Designing a minibinder against the LCCL domain of human cochlin

The surface that this binder covers on the LCCL domain of human cochlin is made mostly of loops. It combines aromatic and aliphatic side chains with serines, accessible backbone groups and charges of both signs. The binder is a helical miniprotein of 80 residues. Nothing here is measured in a laboratory: both the structures and the effects of the mutations are computed predictions.

Target sequence: APIAITCFTRGLDIRKEKADVLCPGGCPLEEFSVYGNIVYASVSSICGAAVHRGVISNSGGPVRVYSLPGRENYSSVDANGIQSQMLSRWSASF

Starting binder sequence: SQYEENKELLLDFARLFVEEHGRFLKADKKKKKRIGRLLAKQRPEYISLMKKVTKLSPSEAKLVALGYEKMEYVIKEAAQ

A model of the two together, with the target as the first chain:
């Protein structure tokens, strides 16, 4: 069963290689902090990244999160109502 | 090790604060307040990491100090 999380839970808050989480609906889109596209810096909101990626809408839903190695850069992309931000280096992704 | 993980995260946040400061300077009033709230939420974690990470090279120490300075500036200016 997915573990319920909040609008502000970050990838770095999950300490598993793989986790099934449940995002709430109705998160304020402009308050999501998202860095990257397709692969996101772990400081990003999980639910924000999921909406940005198109895995769920902001009505919420289950999201599968995988831990990935960090990258030297993360791109800024406008997708699904969310403008992600560029970030140069972060030590972990998801 | 936990110490090395903490150091890596400290440096990660320092770089993030420098980049968010750049975004803050270009942002309109609404976005400036949002960036300020973001950094304010992260400040306790940053302070905690600074206390835990006691050995930094000169270049790392410079980056951490710059990150602190930019974080403090953004939080203060956003609260105007």
């Amino acid at each position: 069963a997915p573990i319920a999380i909040t609008c502000f839970t970050r990838g770095l808050d999950i300490r598993k290689e793989k986790a099934d989480v449940l995002c709430p609906g109705g998160c304020p889109l402009e308050e999501f902090s998202v860095y990257g596209n397709i692969v996101y810096a772990s400081v990003s909101s999980i639910c924000g990244a999921a909406v940005h990626r198109g895995v769920i809408s902001n009505s919420g839903g289950p999201v599968r999160v995988y831990s990935l190695p960090g990258r030297e850069n993360y791109s800024s992309v406008d997708a699904n109502g969310i403008q992600s931000q560029m970030l140069s280096r972060w030590s972990a992704s998801f | 090790s936990q110490y090395e993980e903490n150091k890596e995260l400290l440096l990660d946040f320092a770089r993030l604060f420098v980049e968010e400061h750049g975004r803050f300077l270009k942002a309109d009033k609404k976005k400036k307040k949002r960036i300020g709230r973001l950094l304010a939420k992260q400040r306790p974690e940053y302070i905690s990491l600074m206390k835990k990470v006691t050995k930094l090279s000169p270049s790392e120490a410079k980056l951490v100090a710059l990150g602190y300075e930019k974080m403090e500036y953004v939080i203060k200016e956003a609260a105007q």

Helix 1 of the binder lies across the target's Tyr35, Val43 and the loop from Gln85 to Ser91, while helix 2 reaches the target's Arg10, Glu30 and Glu31. Each mutant is made from the working design, meaning the best binder so far, and is compared with it. Mutations always refer to the binder.

E19S, in helix 1, gives a poorer predicted binder than the starting design. Glu19 rests against the target's Leu87 and hydrogen bonds to the backbone and side chain of its Ser88, whereas Ser19 makes no lasting contact. The binder's Phe13, Leu16 and Glu20 also lose some packing. Serine is probably too short to reach this loop, and the mutation is dropped.

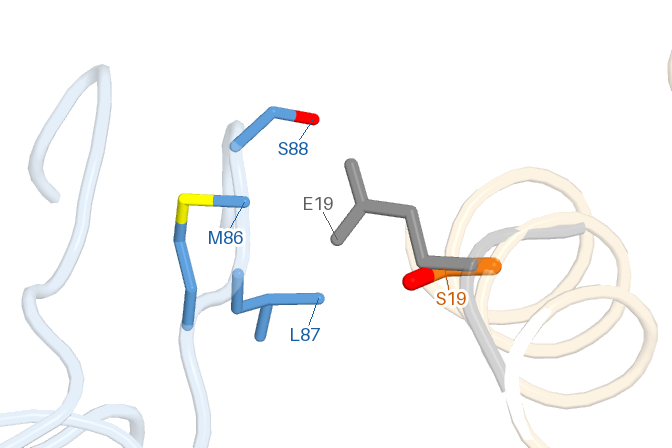
E19S is shown with the old side chain in gray, the new one in orange and the target's Met86, Leu87 and Ser88 in blue. Throughout, dashed lines are the polar contacts of just the one model drawn; the text goes by what most predictions agree on, which may be fewer bonds.

With D12G, also in helix 1, predicted affinity is far lower. Asp12 lies against the target's Trp90 and Ser91 and hydrogen bonds to both the backbone and the hydroxyl of that serine. The mutant cannot be placed reliably on the target. Glycine removes the hydrogen-bonding carboxylate and tends to loosen a helix, and either effect could contribute.

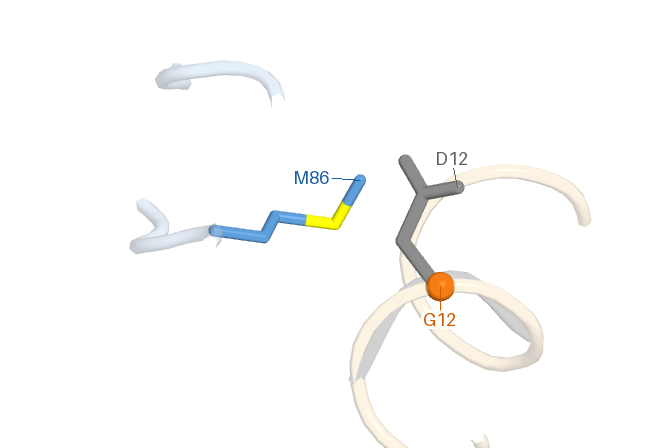
D12G appears near the target's Met86, with the old binder laid onto the new pose.

S48E, in helix 2, comes out ahead in the prediction. Neither serine nor glutamate touches the target consistently here, so the contacts do not explain the gain. Glutamate favors helices more than serine does, which is one possible reason. S48E joins the working design.

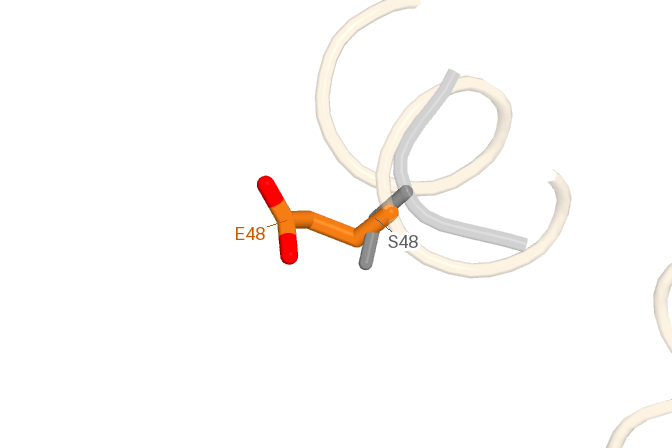
S48E is shown with no target residue close enough to be drawn.

E19I, back in helix 1, is expected to enhance affinity. Isoleucine gives up the hydrogen bonds from Glu19 to the target's Ser88 but still packs against both Leu87 and Ser88. Elsewhere, the binder's Glu8 loses touch with the target's Ser91. Read alongside E19S, this suggests that covering the nonpolar Leu87 matters more at this position than hydrogen bonding. The working design now carries S48E+E19I.

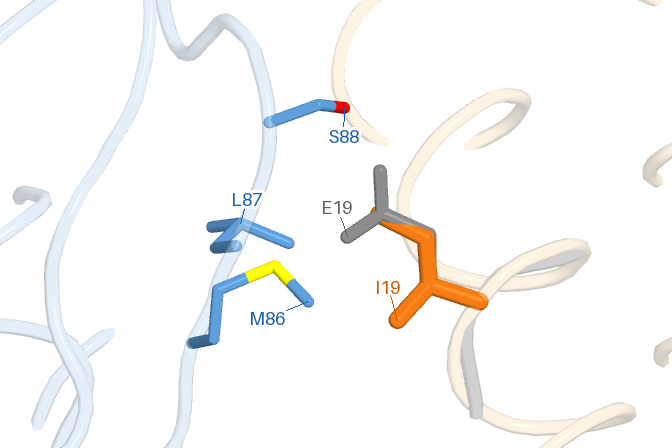
E19I is shown beside the target's Met86, Leu87 and Ser88.

A61S, in helix 3, leaves predicted affinity about the same. Neither side chain has a persistent contact with the target, so a small change here plausibly goes unnoticed. The working design keeps Ala61.

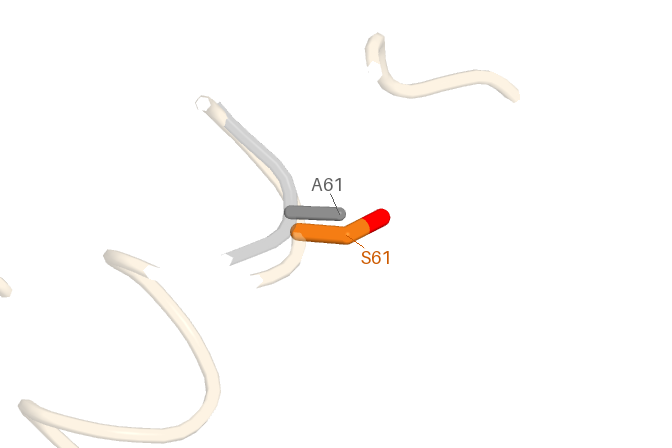
A61S is shown without target residues, as none lies near enough.

The helix 2 mutant L38D is a far poorer predicted binder. Leu38 only grazes the target's Ser33 and Tyr35. Asp38 gains a hydrogen bond to Ser33, and the binder's Lys30 forms a salt bridge with the target's Glu30. However, helix 1 loses the packing of Phe13, Arg15 and Ile19 against the target's Val43, Arg89 and Leu87, respectively. A negative charge may be costly here, partly shielded from water and near the target's acidic Glu30 and Glu31.

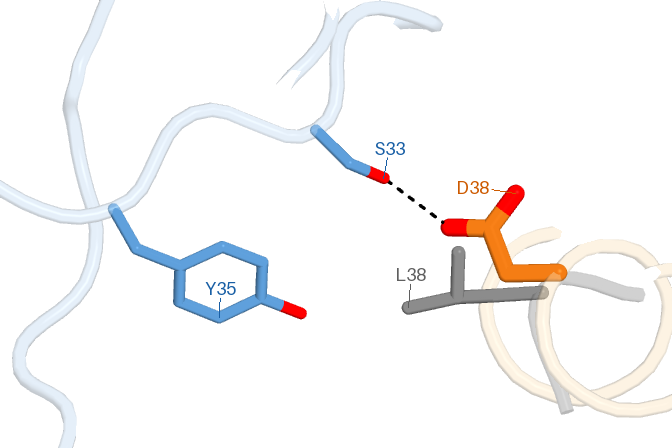
L38D is shown with the target's Ser33 and Tyr35.

F13L, in helix 1, comes out far behind in the prediction. Phe13 spans the target's Val43 and Trp90, while Leu13 reaches only Trp90. Among other shifts, the binder's Leu16 and Ile19 both come away from the target's Leu87. Being hydrophobic is apparently not enough, and this patch seems to need the length and flat face of the ring.

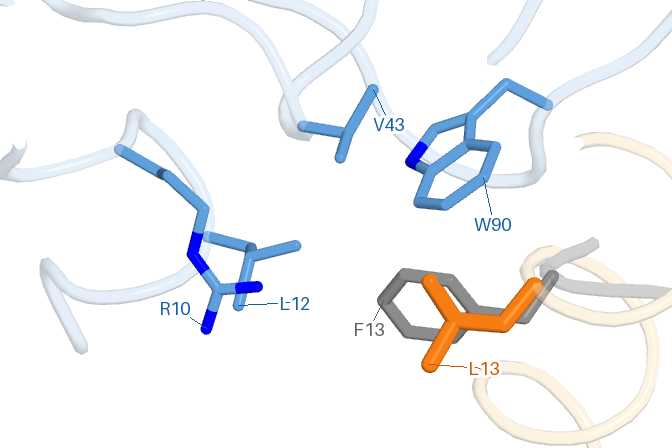
F13L is shown among the target's Arg10, Leu12, Val43 and Trp90.

R23T, farther along helix 1, is expected to reduce affinity sharply. In the working design, Arg23 lies along the target's Gln85 and Met86, hydrogen bonding to Gln85 and to the Met86 backbone. With threonine, the binder's position becomes uncertain. A short, branched side chain probably cannot deliver a hydrogen bond donor to the loop as arginine does.

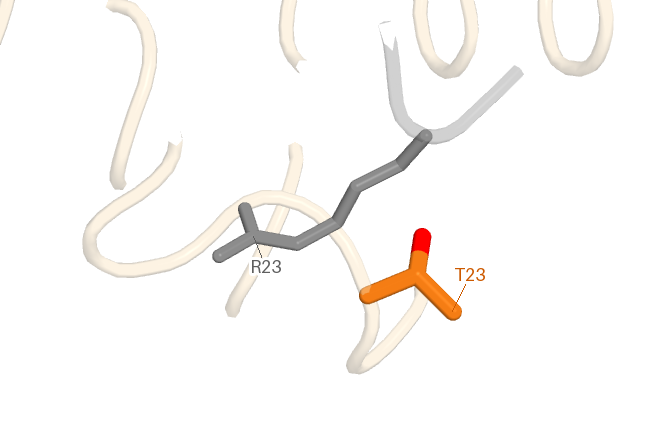
R23T is shown with the old binder laid onto the new pose and no target residue near enough to draw.

For E45Y, in helix 2, predicted affinity is lower. Glu45 forms a salt bridge with the target's Arg10, which Tyr45 trades for packing against the target's Leu12. The binder's Phe13, Glu20 and Arg34 gain contacts, but its Arg15 and Ile19 lose their packing along the target's Leu87 to Arg89. The charge pair may help hold the binder in an orientation that suits helix 1.

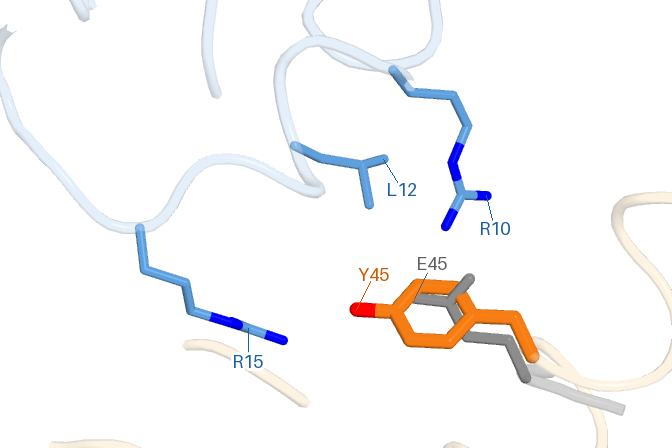
E45Y is shown near the target's Arg10, Leu12 and Arg15.

R15E, a charge reversal in helix 1, makes a poorer predicted binder. The binder's Arg15 sits against the target's Arg89 despite their like charges. Glu15 turns that pairing into a salt bridge and hydrogen bonds to the target's Ser88, and further salt bridges appear elsewhere. Yet the binder's Ile19 leaves the target's Leu87 and Ser88, and the binder's Arg23 no longer packs against the target's Gln85. The improved charge match seems not to repay the lost packing.

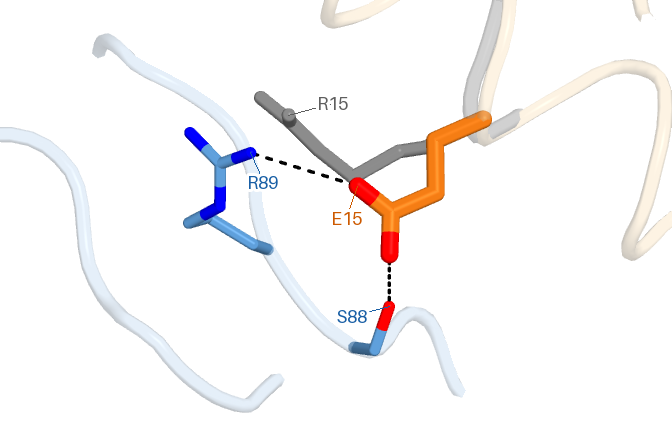
R15E is shown beside the target's Ser88 and Arg89.

D12V+F13Y+R15D, all in helix 1, falls far behind in the prediction. The original residues together cover the target's Val43 and Arg89 to Ser91, and the mutant has no dependable placement from which to read new contacts. Valine cannot make the side-chain hydrogen bonds of Asp12, which fits the result for D12G, but the loss cannot be assigned to any one mutation.

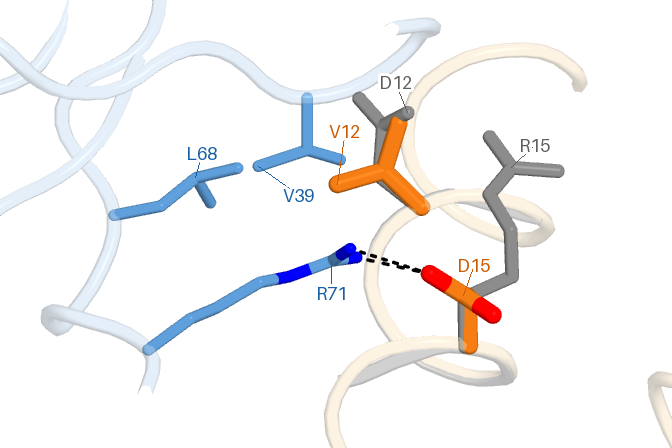
D12V and R15D are shown with the target's Val39, Leu68 and Arg71, the old binder laid onto the new pose.

With E20F, in helix 1, predicted affinity is much lower. Glu20 hydrogen bonds to the target's Tyr35, whereas Phe20 can only pack against it. The binder's Leu16 shifts from Tyr35 to the target's Val43, and the binder's Arg15 and Ile19 lose packing. The tyrosine hydroxyl probably needs a polar partner here, and a bulky ring may also crowd Leu16.

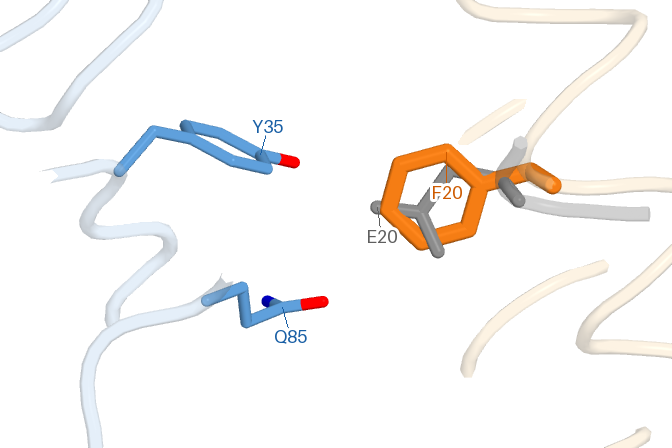
E20F is shown with the target's Tyr35 and Gln85.

F13V, in helix 1, is expected to reduce affinity greatly. Like leucine, valine keeps the contact with the target's Trp90 but misses its Val43. The binder's Ile19 also parts from the target's Ser88, and new contacts by the binder's Glu5 and Glu8 do not compensate. Both smaller side chains thus point to the value of bridging Val43 and Trp90.

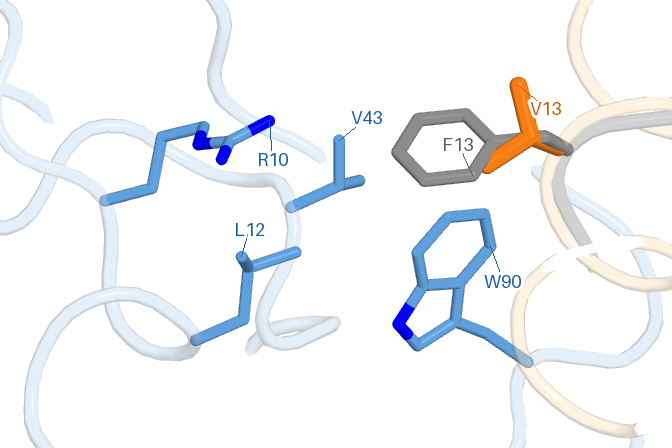
F13V is shown among the target's Arg10, Leu12, Val43 and Trp90.

D28N+L38K+E48S, which alters a loop and helix 2, comes out about level in the prediction. Lys38 hydrogen bonds to the target's Tyr35, which leucine only brushes, and the binder's Arg34 gains a salt bridge to the target's Glu31. Positions 28 and 48 make no stable contact before or after. Because E48S undoes an earlier gain, the other mutations may be offsetting a loss, but their effects cannot be separated. None is carried forward from this mutant.

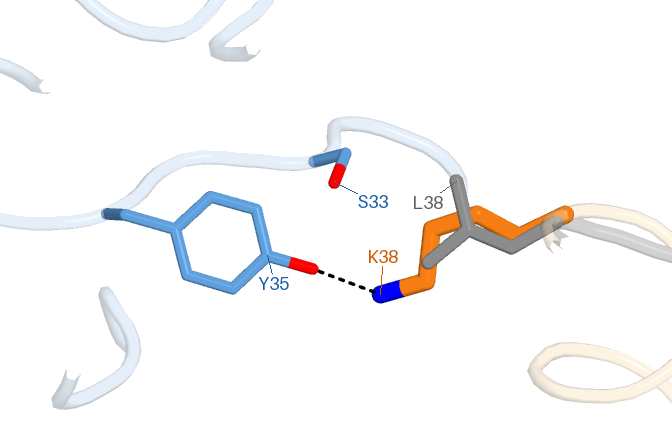
L38K, from D28N+L38K+E48S, is shown with the target's Ser33 and Tyr35.

L38Y, in helix 2, yields a poorer predicted binder. In place of leucine's light touch, Tyr38 presses against the target's Ser33 and Tyr35 and hydrogen bonds to the latter. The binder's Asp12 gains a salt bridge with the target's Arg89, but the binder's Arg15 and Ile19 lose their packing on that loop. The rigid ring may improve its own contacts at the expense of how helix 1 sits.

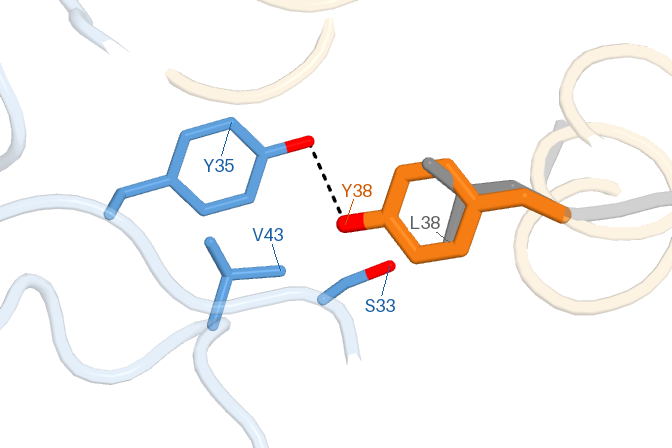
L38Y is shown with the target's Ser33, Tyr35 and Val43.

L16V+R34Y+Q42K, across helices 1 and 2, is a much poorer predicted binder. In the working design, Leu16 nestles among the target's Tyr35, Leu87 and Trp90, Arg34 rests on the target's Glu31, and Gln42 skims the target's Arg10 and Val43. The mutant's placement is too uncertain to reveal new contacts. Valine may be too short to fill the central site of Leu16, but either of the other mutations could also be responsible.

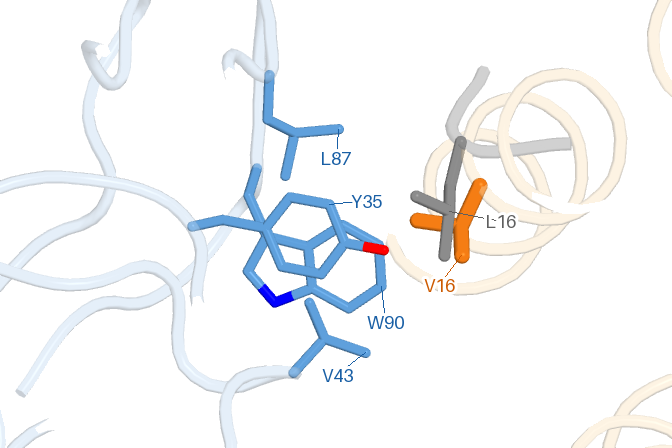
L16V is shown among the target's Tyr35, Val43, Leu87 and Trp90.

For L38K+K55S+A65S, spread over helix 2, a loop and helix 3, predicted affinity is slightly higher. Lys38 again replaces a glancing contact with a hydrogen bond to the target's Tyr35, and the binder's Glu8 returns to the target's Ser91. Positions 55 and 65 do not steadily engage the target in either form. A flexible lysine may reach Tyr35 without disturbing the binder's Ile19, unlike tyrosine, but L38K is never tested alone, so the small gain belongs to the set. All three mutations are kept.

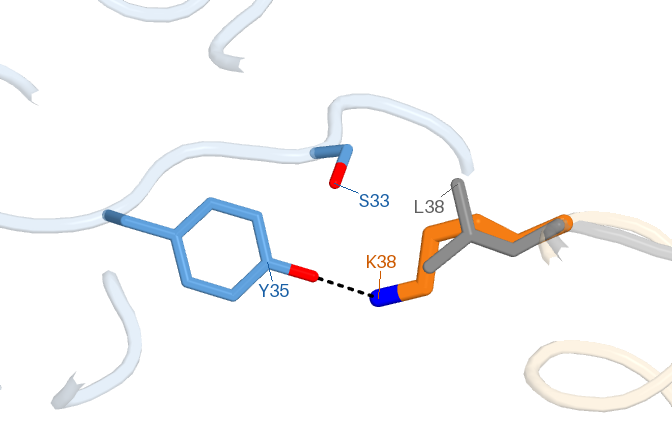
L38K, from L38K+K55S+A65S, is shown with the target's Ser33 and Tyr35.

The best design overall carries E19I+L38K+S48E+K55S+A65S. It is a far better predicted binder than the starting design, although confidence in its modelled interface is only moderate.

Final binder sequence: SQYEENKELLLDFARLFVIEHGRFLKADKKKKKRIGRKLAKQRPEYIELMKKVTSLSPSEAKLVSLGYEKMEYVIKEAAQ

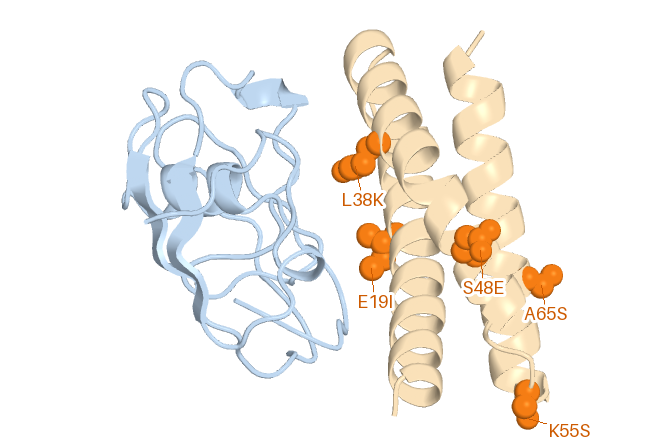
The whole final complex is shown with the target in pale blue, the binder in pale orange and the side chains that differ from the start as orange spheres.

The predictions favor a binder whose helix 1 carries the interface, with a hydrophobic center between polar anchors. The center consists of a phenylalanine at position 13 bridging the target's Val43 and Trp90, an isoleucine at 19 covering the target's Leu87, and a leucine at 16 between them, though that leucine is never varied alone. The anchors are an aspartate at 12 for the target's Ser91, a glutamate at 20 for its Tyr35 and an arginine at 23 for its Gln85 and Met86. On helix 2, the predictions favor a glutamate at 45 facing the target's Arg10 and another at 48, away from the interface. At 38 they accept lysine but disfavor aspartate and tyrosine.

The changes to avoid, by the same predictions, are smaller side chains at positions 12, 13 and 23, a serine at 19, and aromatic rings in place of the binder's Glu20 or Glu45. A new salt bridge or hydrogen bond is also unlikely to pay if it costs helix 1 its packing on the loop around the target's Leu87.